# A two-helix minibinder against a Nocardia NTF2 family protein

A phenylalanine on a strand offers its aromatic ring at the binding site of this target, a nuclear transport factor 2 family protein from Nocardia. Every structure and outcome described here is computed, and none has been confirmed by experiment.

Target: MFDRTIATRALTVCALAALLTGTAACGGSDKESGGTPSSTRAPSVTEAVSSTYQRFFNGSTTADQKIALLENGQAFAATIKAQAGSAMAKSTTATVSNVASSGTDHADVTFTILFDGKPALAGQSGTAVRTDGAWKVTAATFCALLTLEGNPPPVCATPAPTPTS

Starting binder: GNPSALNELIREFPRFLRIMAVVYREMVRRKGGKALSREELREFLELFRGFAEDFYRRLAEIA

Folding the sequences together gives this model.
């Protein structure tokens, strides 16, 4: 029962701004409509970090996928799998309201955890780290949430992992 | 009875209560310690009830 903006459906009014596609991006091989760009574009830091947080805290994301989205995720595998079956875990989503880069491979994140679409933990502080070309939720962020829960796993008592390869 | 399912419920319920307590404290903290509005309290209680009903249903299934 969260339909507050039902009237905001017809925003097609200002959709013309999409003409930016005509920028000097391509060699103009107007072969077909449908825009089959032959090149891919990397997402911005904000887009990538937001996607990582939203996926990691989403109840529909599998345990294996969550492990891959988390810094040192294998060390949390048992914890992630143990939590996956509960109604609360399945109802979980997250939104990201701010991403601020703090270096090429680090970002500060402000996010909200929702249960059943209702804000439950609003305005939480977290971080993200980029490793092997992928942005991940930091172990410190997950450990802080597990500590709030009152029984953090032993891995949260160890110093942060040092990924030296 | 399934004693394994009962043991799981007994372990899960205290954790659920701890998480809900955190949720409540965070709601109050974000208001600067001020009391929740009537609507905020209702939203919290609805969330609590939804999950608590799941525990009740699961307990009844074990009996």
């Amino acid at each position: 029962m969260f339909d507050r903006t039902i009237a905001t459906r017809a925003l097609t009014v200002c959709a013309l701004a999409a003409l930016l596609t005509g920028t000097a991006a391509c060699g103009g091989s107007d072969k077909e409509s449908g825009g089959t760009p032959s090149s891919t574009r990397a997402p911005s830091v904000t887009e990538a970090v937001s996607s990582t947080y939203q996926r990691f805290f989403n109840g529909s994301t599998t345990a294996d996928q969550k492990i891959a989205l988390l810094e040192n995720g294998q060390a949390f595998a048992a914890t992630i799998k143990a939590q996956a079956g509960s109604a609360m875990a399945k109802s979980t989503t997250a939104t990201v309201s701010n991403v601020a880069s703090s270096g090429t491979d680090h970002a500060d994140v402000t996010f909200t955890i929702l249960f059943d679409g209702k804000p439950a933990l609003a305005g939480q502080s977290g971080t993200a780290v980029r490793t092997d070309g992928a942005w991940k939720v930091t172990a410190a962020t997950f450990c802080a949430l597990l500590t709030l829960e009152g029984n953090p796993p032993p891995v949260c008592a160890t110093p942060a992992p040092t990924p030296t390869s | 009875g399934n004693p394994s399912a009962l043991n799981e419920l007994i372990r899960e319920f205290p954790r659920f209560l701890r998480i809900m307590a955190v949720v409540y404290r965070e709601m109050v903290r974000r208001k600067g310690g001020k009391a929740l509005s009537r609507e905020e309290l209702r939203e919290f209680l609805e969330l609590f009830r939804g999950f608590a009903e799941d525990f009740y249903r699961r307990l009844a299934e074990i009996a």

The binder's first helix runs past target Met88, Phe115, Leu148 and Glu149, while its second meets Ala87, Met88, Ser91 and Phe115. Each design mutates the current lead, initially the starting binder.

## The contacts around Glu149 and Phe115

Arg15Asn and Val22Trp, both in helix 1, score below the current lead. Arg15 had formed a salt bridge with target Glu149, and Val22 had rested against Leu148. The variant cannot be placed reliably, so lost charge and added bulk are both possible causes.

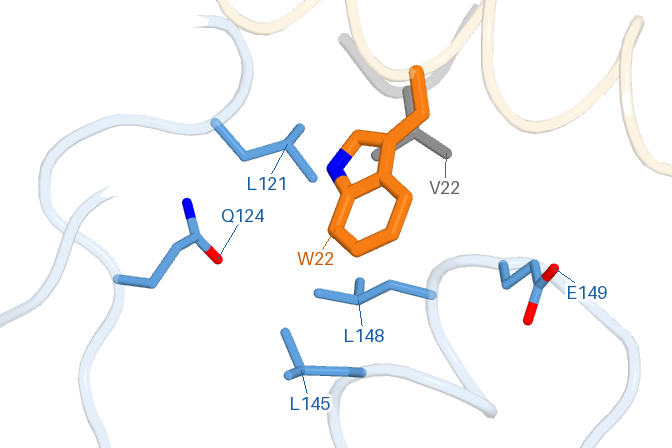
Val22Trp near target Leu148 and Glu149, with the old side chain gray, the new one orange and target residues blue. The close-ups each come from a single predicted structure, whose polar contacts are dashed; the text goes by what most predictions agree on, which may be fewer bonds.

Arg15His with Leu47Ile, in helix 2, leaves predicted affinity about the same. His15 only grazes target Glu149, and binder Arg18 loses its hydrogen bond to that residue's backbone. Ile47 keeps target Phe115 and adds Lys118. Either the salt bridge is dispensable or the new contact compensates.

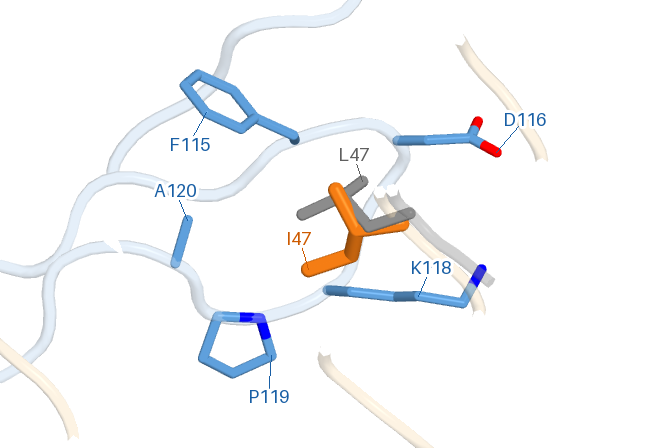
Leu47Ile beside target Phe115 and Lys118.

The calculation disfavors Ile19Val, Val23Thr and Phe51Trp together. Ile19 and Phe51 had converged from opposite helices on target Met88 and Phe115, with Val23 against Ala120. No dependable placement emerges, and the cost cannot be divided among a smaller, a more polar and a larger side chain.

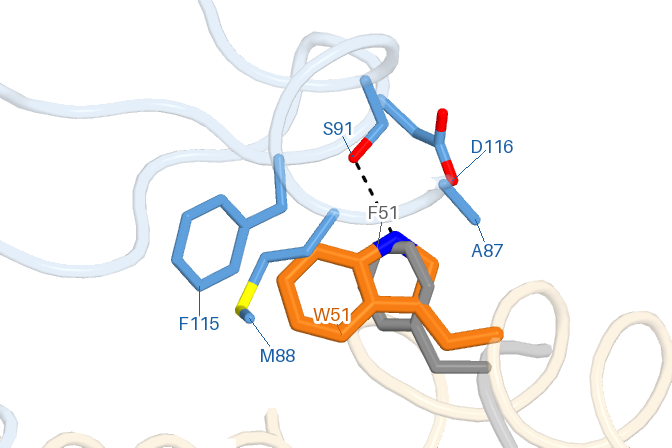
Phe51Trp near target Met88, Ser91 and Phe115.

With Phe51Ile and Asp54Lys in helix 2, predicted affinity increases. Ile51 gives up target Ala87 but retains Met88, Ser91 and Phe115. Where Asp54 merely brushed Ala87, the longer, positive Lys54 lies against it, hydrogen-bonds to Ser91 and forms a salt bridge with Asp116. Binder Leu47 and Phe55 also gain contacts, with target Ala120 and Ala87 respectively. Either mutation may be responsible, and both are carried forward.

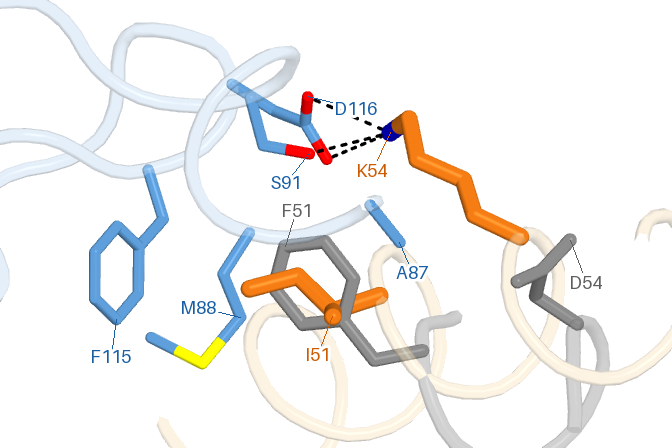
Phe51Ile and Asp54Lys beside target Met88, Ser91, Phe115 and Asp116.

## The strand from Phe115 to Leu121

Val23Phe and Phe55Tyr, one in each helix, score far below the current lead. Position 23 still touches target Ala120 and Leu121, and position 55 still touches Ala87, but the binder shifts. Its Ile19 and Met20 leave target Phe115 as Phe48 arrives, and its Arg30 leaves Ala122. The added bulk may lever helix 1 out of place.

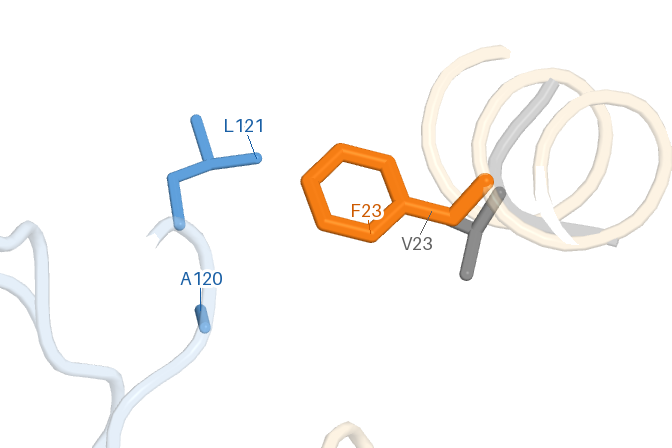
Val23Phe beside target Ala120 and Leu121, with the old binder laid onto the new pose.

Glu12Gln in helix 1 with Leu47Lys is expected to make a much weaker binder. Glu12 had touched target Ser86, and Leu47 had lain against Phe115, Lys118 and Ala120. The new complex is too uncertain to read, but a positive charge plausibly suits neither that greasy patch nor the neighboring lysine.

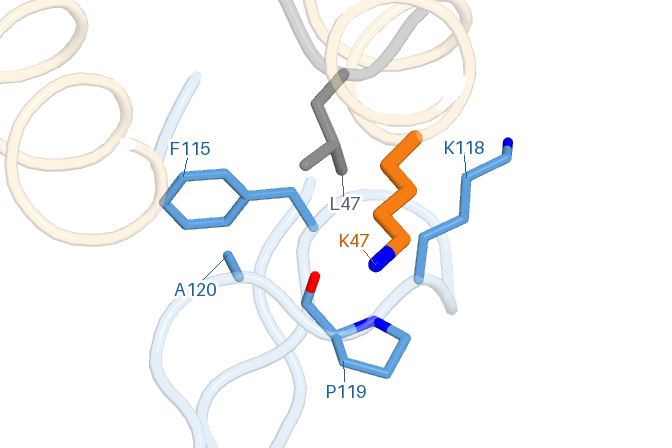
Leu47Lys near target Phe115, Lys118 and Ala120, with the variant laid onto the earlier design's pose.

Glu12Gln, Val22Ala and Leu47Ile score level with the current lead. Gln12 keeps target Ser86, Ala22 keeps Leu148, and Ile47 keeps Phe115 and Ala120 while losing Lys118. Binder Arg11 gains a hydrogen bond to the target's Ala82 backbone, and Phe48 replaces Met20 against Phe115. Tolerance of Gln12 here points to Lys47 as the previous design's problem.

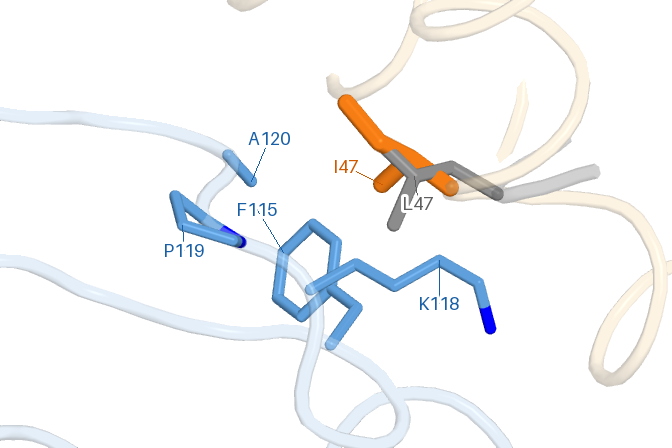
Leu47Ile beside target Phe115, Lys118 and Ala120.

## The loops at either end of the site

Val22Ala and Arg30Gln, both in helix 1, are favored by the calculation and join the current lead. Ala22 still reaches target Leu148. Arg30 had simply leaned on Ala122, whereas the amide of Gln30 hydrogen-bonds to its backbone. Binder Arg25 and Glu26 add hydrogen bonds to the target's Leu148 backbone and Gln124, respectively. Shorter side chains may let the helix settle closer, though neither mutation is tested alone.

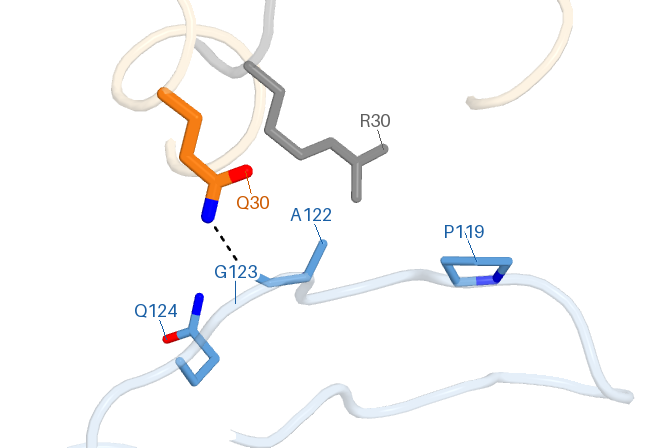
Arg30Gln beside target Ala122 and Gln124.

Glu8Arg, Met27Trp and Leu47Ile score above the current lead, and all three are kept. Positions 8 and 27 of helix 1 previously made no lasting contact. Now Arg8 hydrogen-bonds to the backbone of target Ala84 and Trp27 to that of Ala120, each offering a donor with long reach. Ile47 retains Phe115 and Lys118 but releases Ala120. Since Leu47Ile has appeared in two neutral designs, the new hydrogen bonds are the likelier source of the gain.

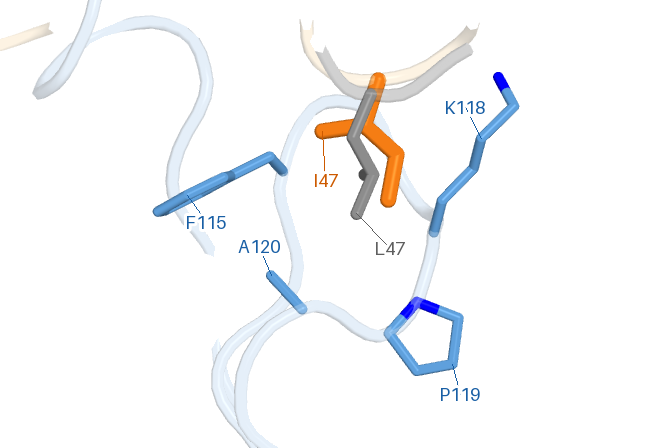
Leu47Ile beside target Phe115, Lys118 and Ala120.

## The polar rim and outer surface

Predicted affinity holds steady with Lys31Arg in helix 1 and Lys54Glu. Arg31, previously an uninvolved lysine, skims target Thr5. Glu54 forfeits the bonds to target Ser91 and Asp116 and rests against Ala87 and Lys90. Meanwhile binder Glu43 pairs with target Arg9, and binder Arg58 reaches Ala87 and the Gly85 backbone. These gains may offset the charge reversal, so Lys54 appears replaceable.

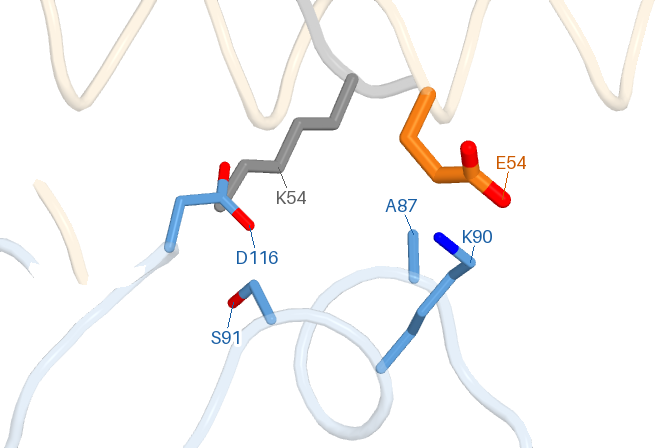
Lys54Glu near target Ala87, Lys90, Ser91 and Asp116.

Glu39Arg and Glu46Asp in helix 2 make no appreciable difference to the calculation. Neither position engages the target before or after, which probably explains why even a reversed charge is tolerated.

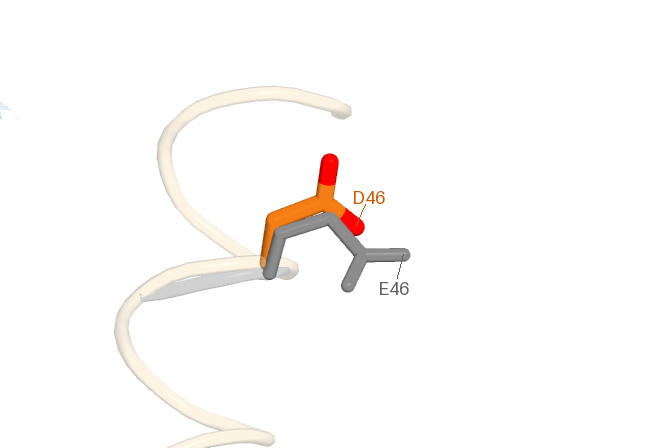
Glu46Asp, with no target residue close enough to be drawn.

Combining Pro3Ala, near the start of helix 1, with Glu39Arg and Glu46Asp gives a design that scores about even with the current lead. None of the three holds a contact. Binder Arg25 loses its hydrogen bond to target Leu148 without evident cost.

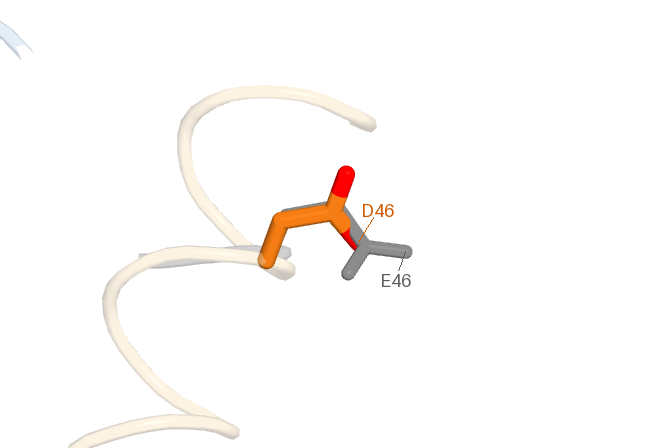
Glu46Asp, with no target residue in range.

Lys31Arg with Glu46Asp is expected to bind about as well as the current lead. Both mutations preserve charge, and neither side chain settles on the target.

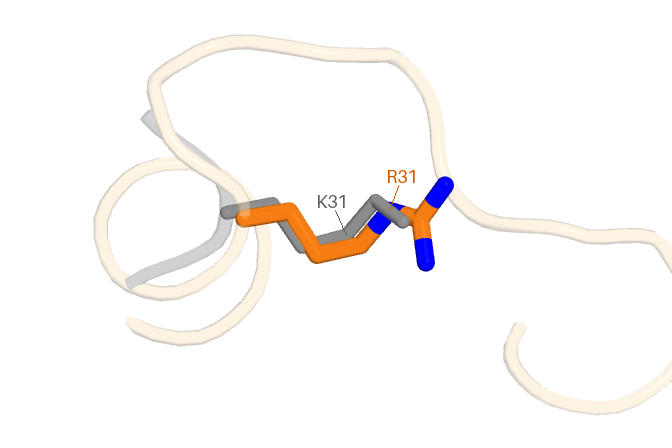
Lys31Arg, with no target residue near enough to show.

## The surface around Ser86 and Met88

Predicted affinity decreases sharply with Glu12Tyr and Lys54Tyr. Glu12 had touched target Ser86, and Lys54 had bonded to Ser91 and Asp116, but the variant has no trustworthy position. Both sites have accepted other flexible polar residues, suggesting that a rigid ring fits poorly at one or both.

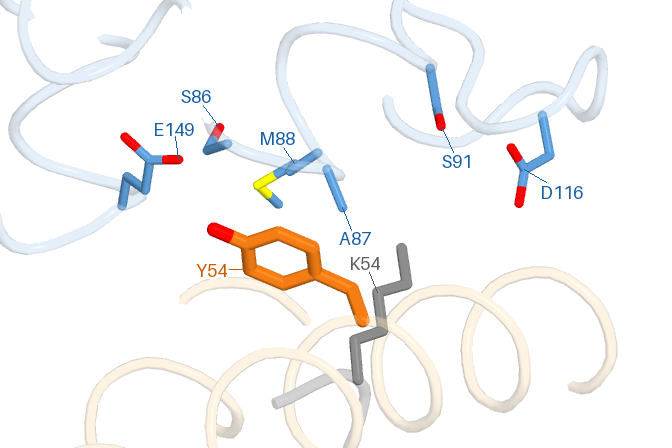
Lys54Tyr near target Ser91 and Asp116.

Ile19Val with Glu46Asp leaves the calculation essentially unmoved. Val19, one carbon smaller, keeps target Met88, Phe115 and Glu149, while Asp46 remains uninvolved. Binder Arg15 takes over from Phe16 against Met88. This hints that Val23Thr or Phe51Trp caused the earlier triple mutant's loss, although the background has changed.

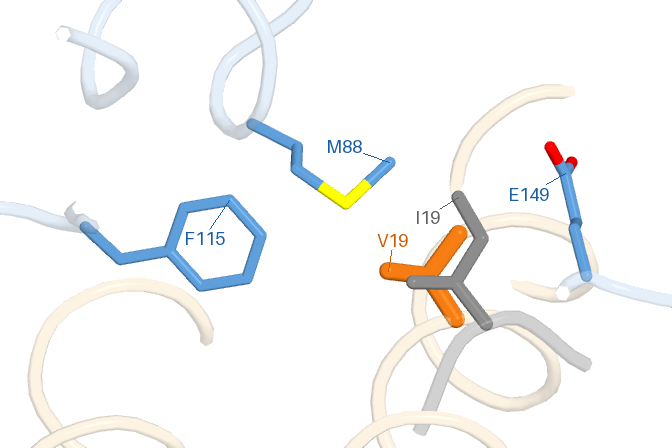
Ile19Val beside target Met88, Phe115 and Glu149.

Arg8Tyr and Phe16Trp in helix 1 are strongly disfavored by the calculation. Tyr8 loses the hydrogen bond to target Ala84 and scarcely reaches Ala87. Trp16 still meets Met88, but binder Met20 yields target Phe115 to Phe48. That exchange also occurred in a neutral design, so the lost bond or the larger ring is the likelier cause.

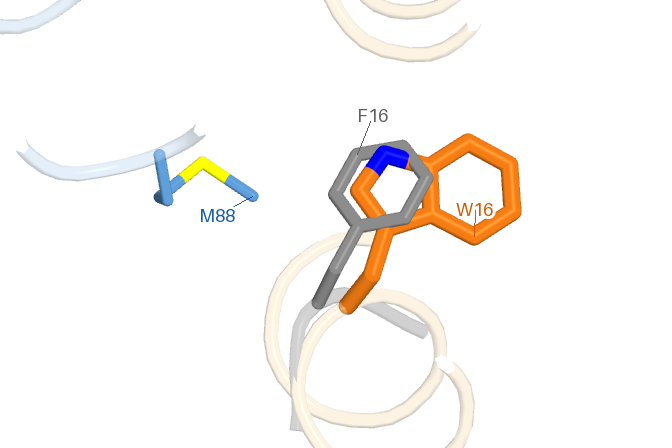
Phe16Trp beside target Met88, with the old binder laid onto the new pose.

## What the target asks of a binder

The best design carries Glu8Arg, Val22Ala, Met27Trp, Arg30Gln, Leu47Ile, Phe51Ile and Asp54Lys. It scores far above the starting binder, and its interface is predicted with confidence.

Final binder: GNPSALNRLIREFPRFLRIMAAVYREWVRQKGGKALSREELREFLEIFRGIAEKFYRRLAEIA

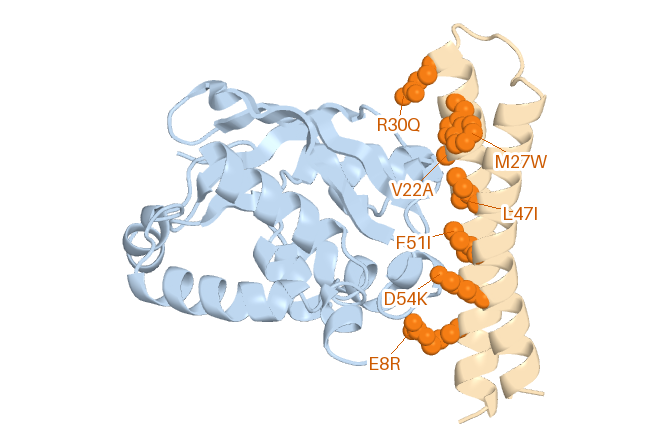
The whole final complex, with the target pale blue, the binder pale orange and side chains that differ from the start as orange spheres.

The predictions favor a hydrophobic center over target Met88 and Phe115, built from binder Phe16, Met20, isoleucine or valine at 19, leucine or isoleucine at 47, and Ile51. Compact side chains suit position 22 against target Leu148 and position 23 against Ala120 and Leu121.

Around that center, they favor hydrogen bonds from binder Arg8, Trp27 and Gln30 to the backbone of target Ala84, Ala120 and Ala122. The salt bridges from binder Arg15 to target Glu149 and from Lys54 to Asp116 fit well but appear negotiable, and binder positions 3, 31, 39 and 46 tolerate the changes tried.

They argue against lysine at binder position 47 and against new or larger aromatic rings at 8, 12, 16, 22, 23, 51 and 54. Each of these came with other mutations, so the individual warnings remain inferences.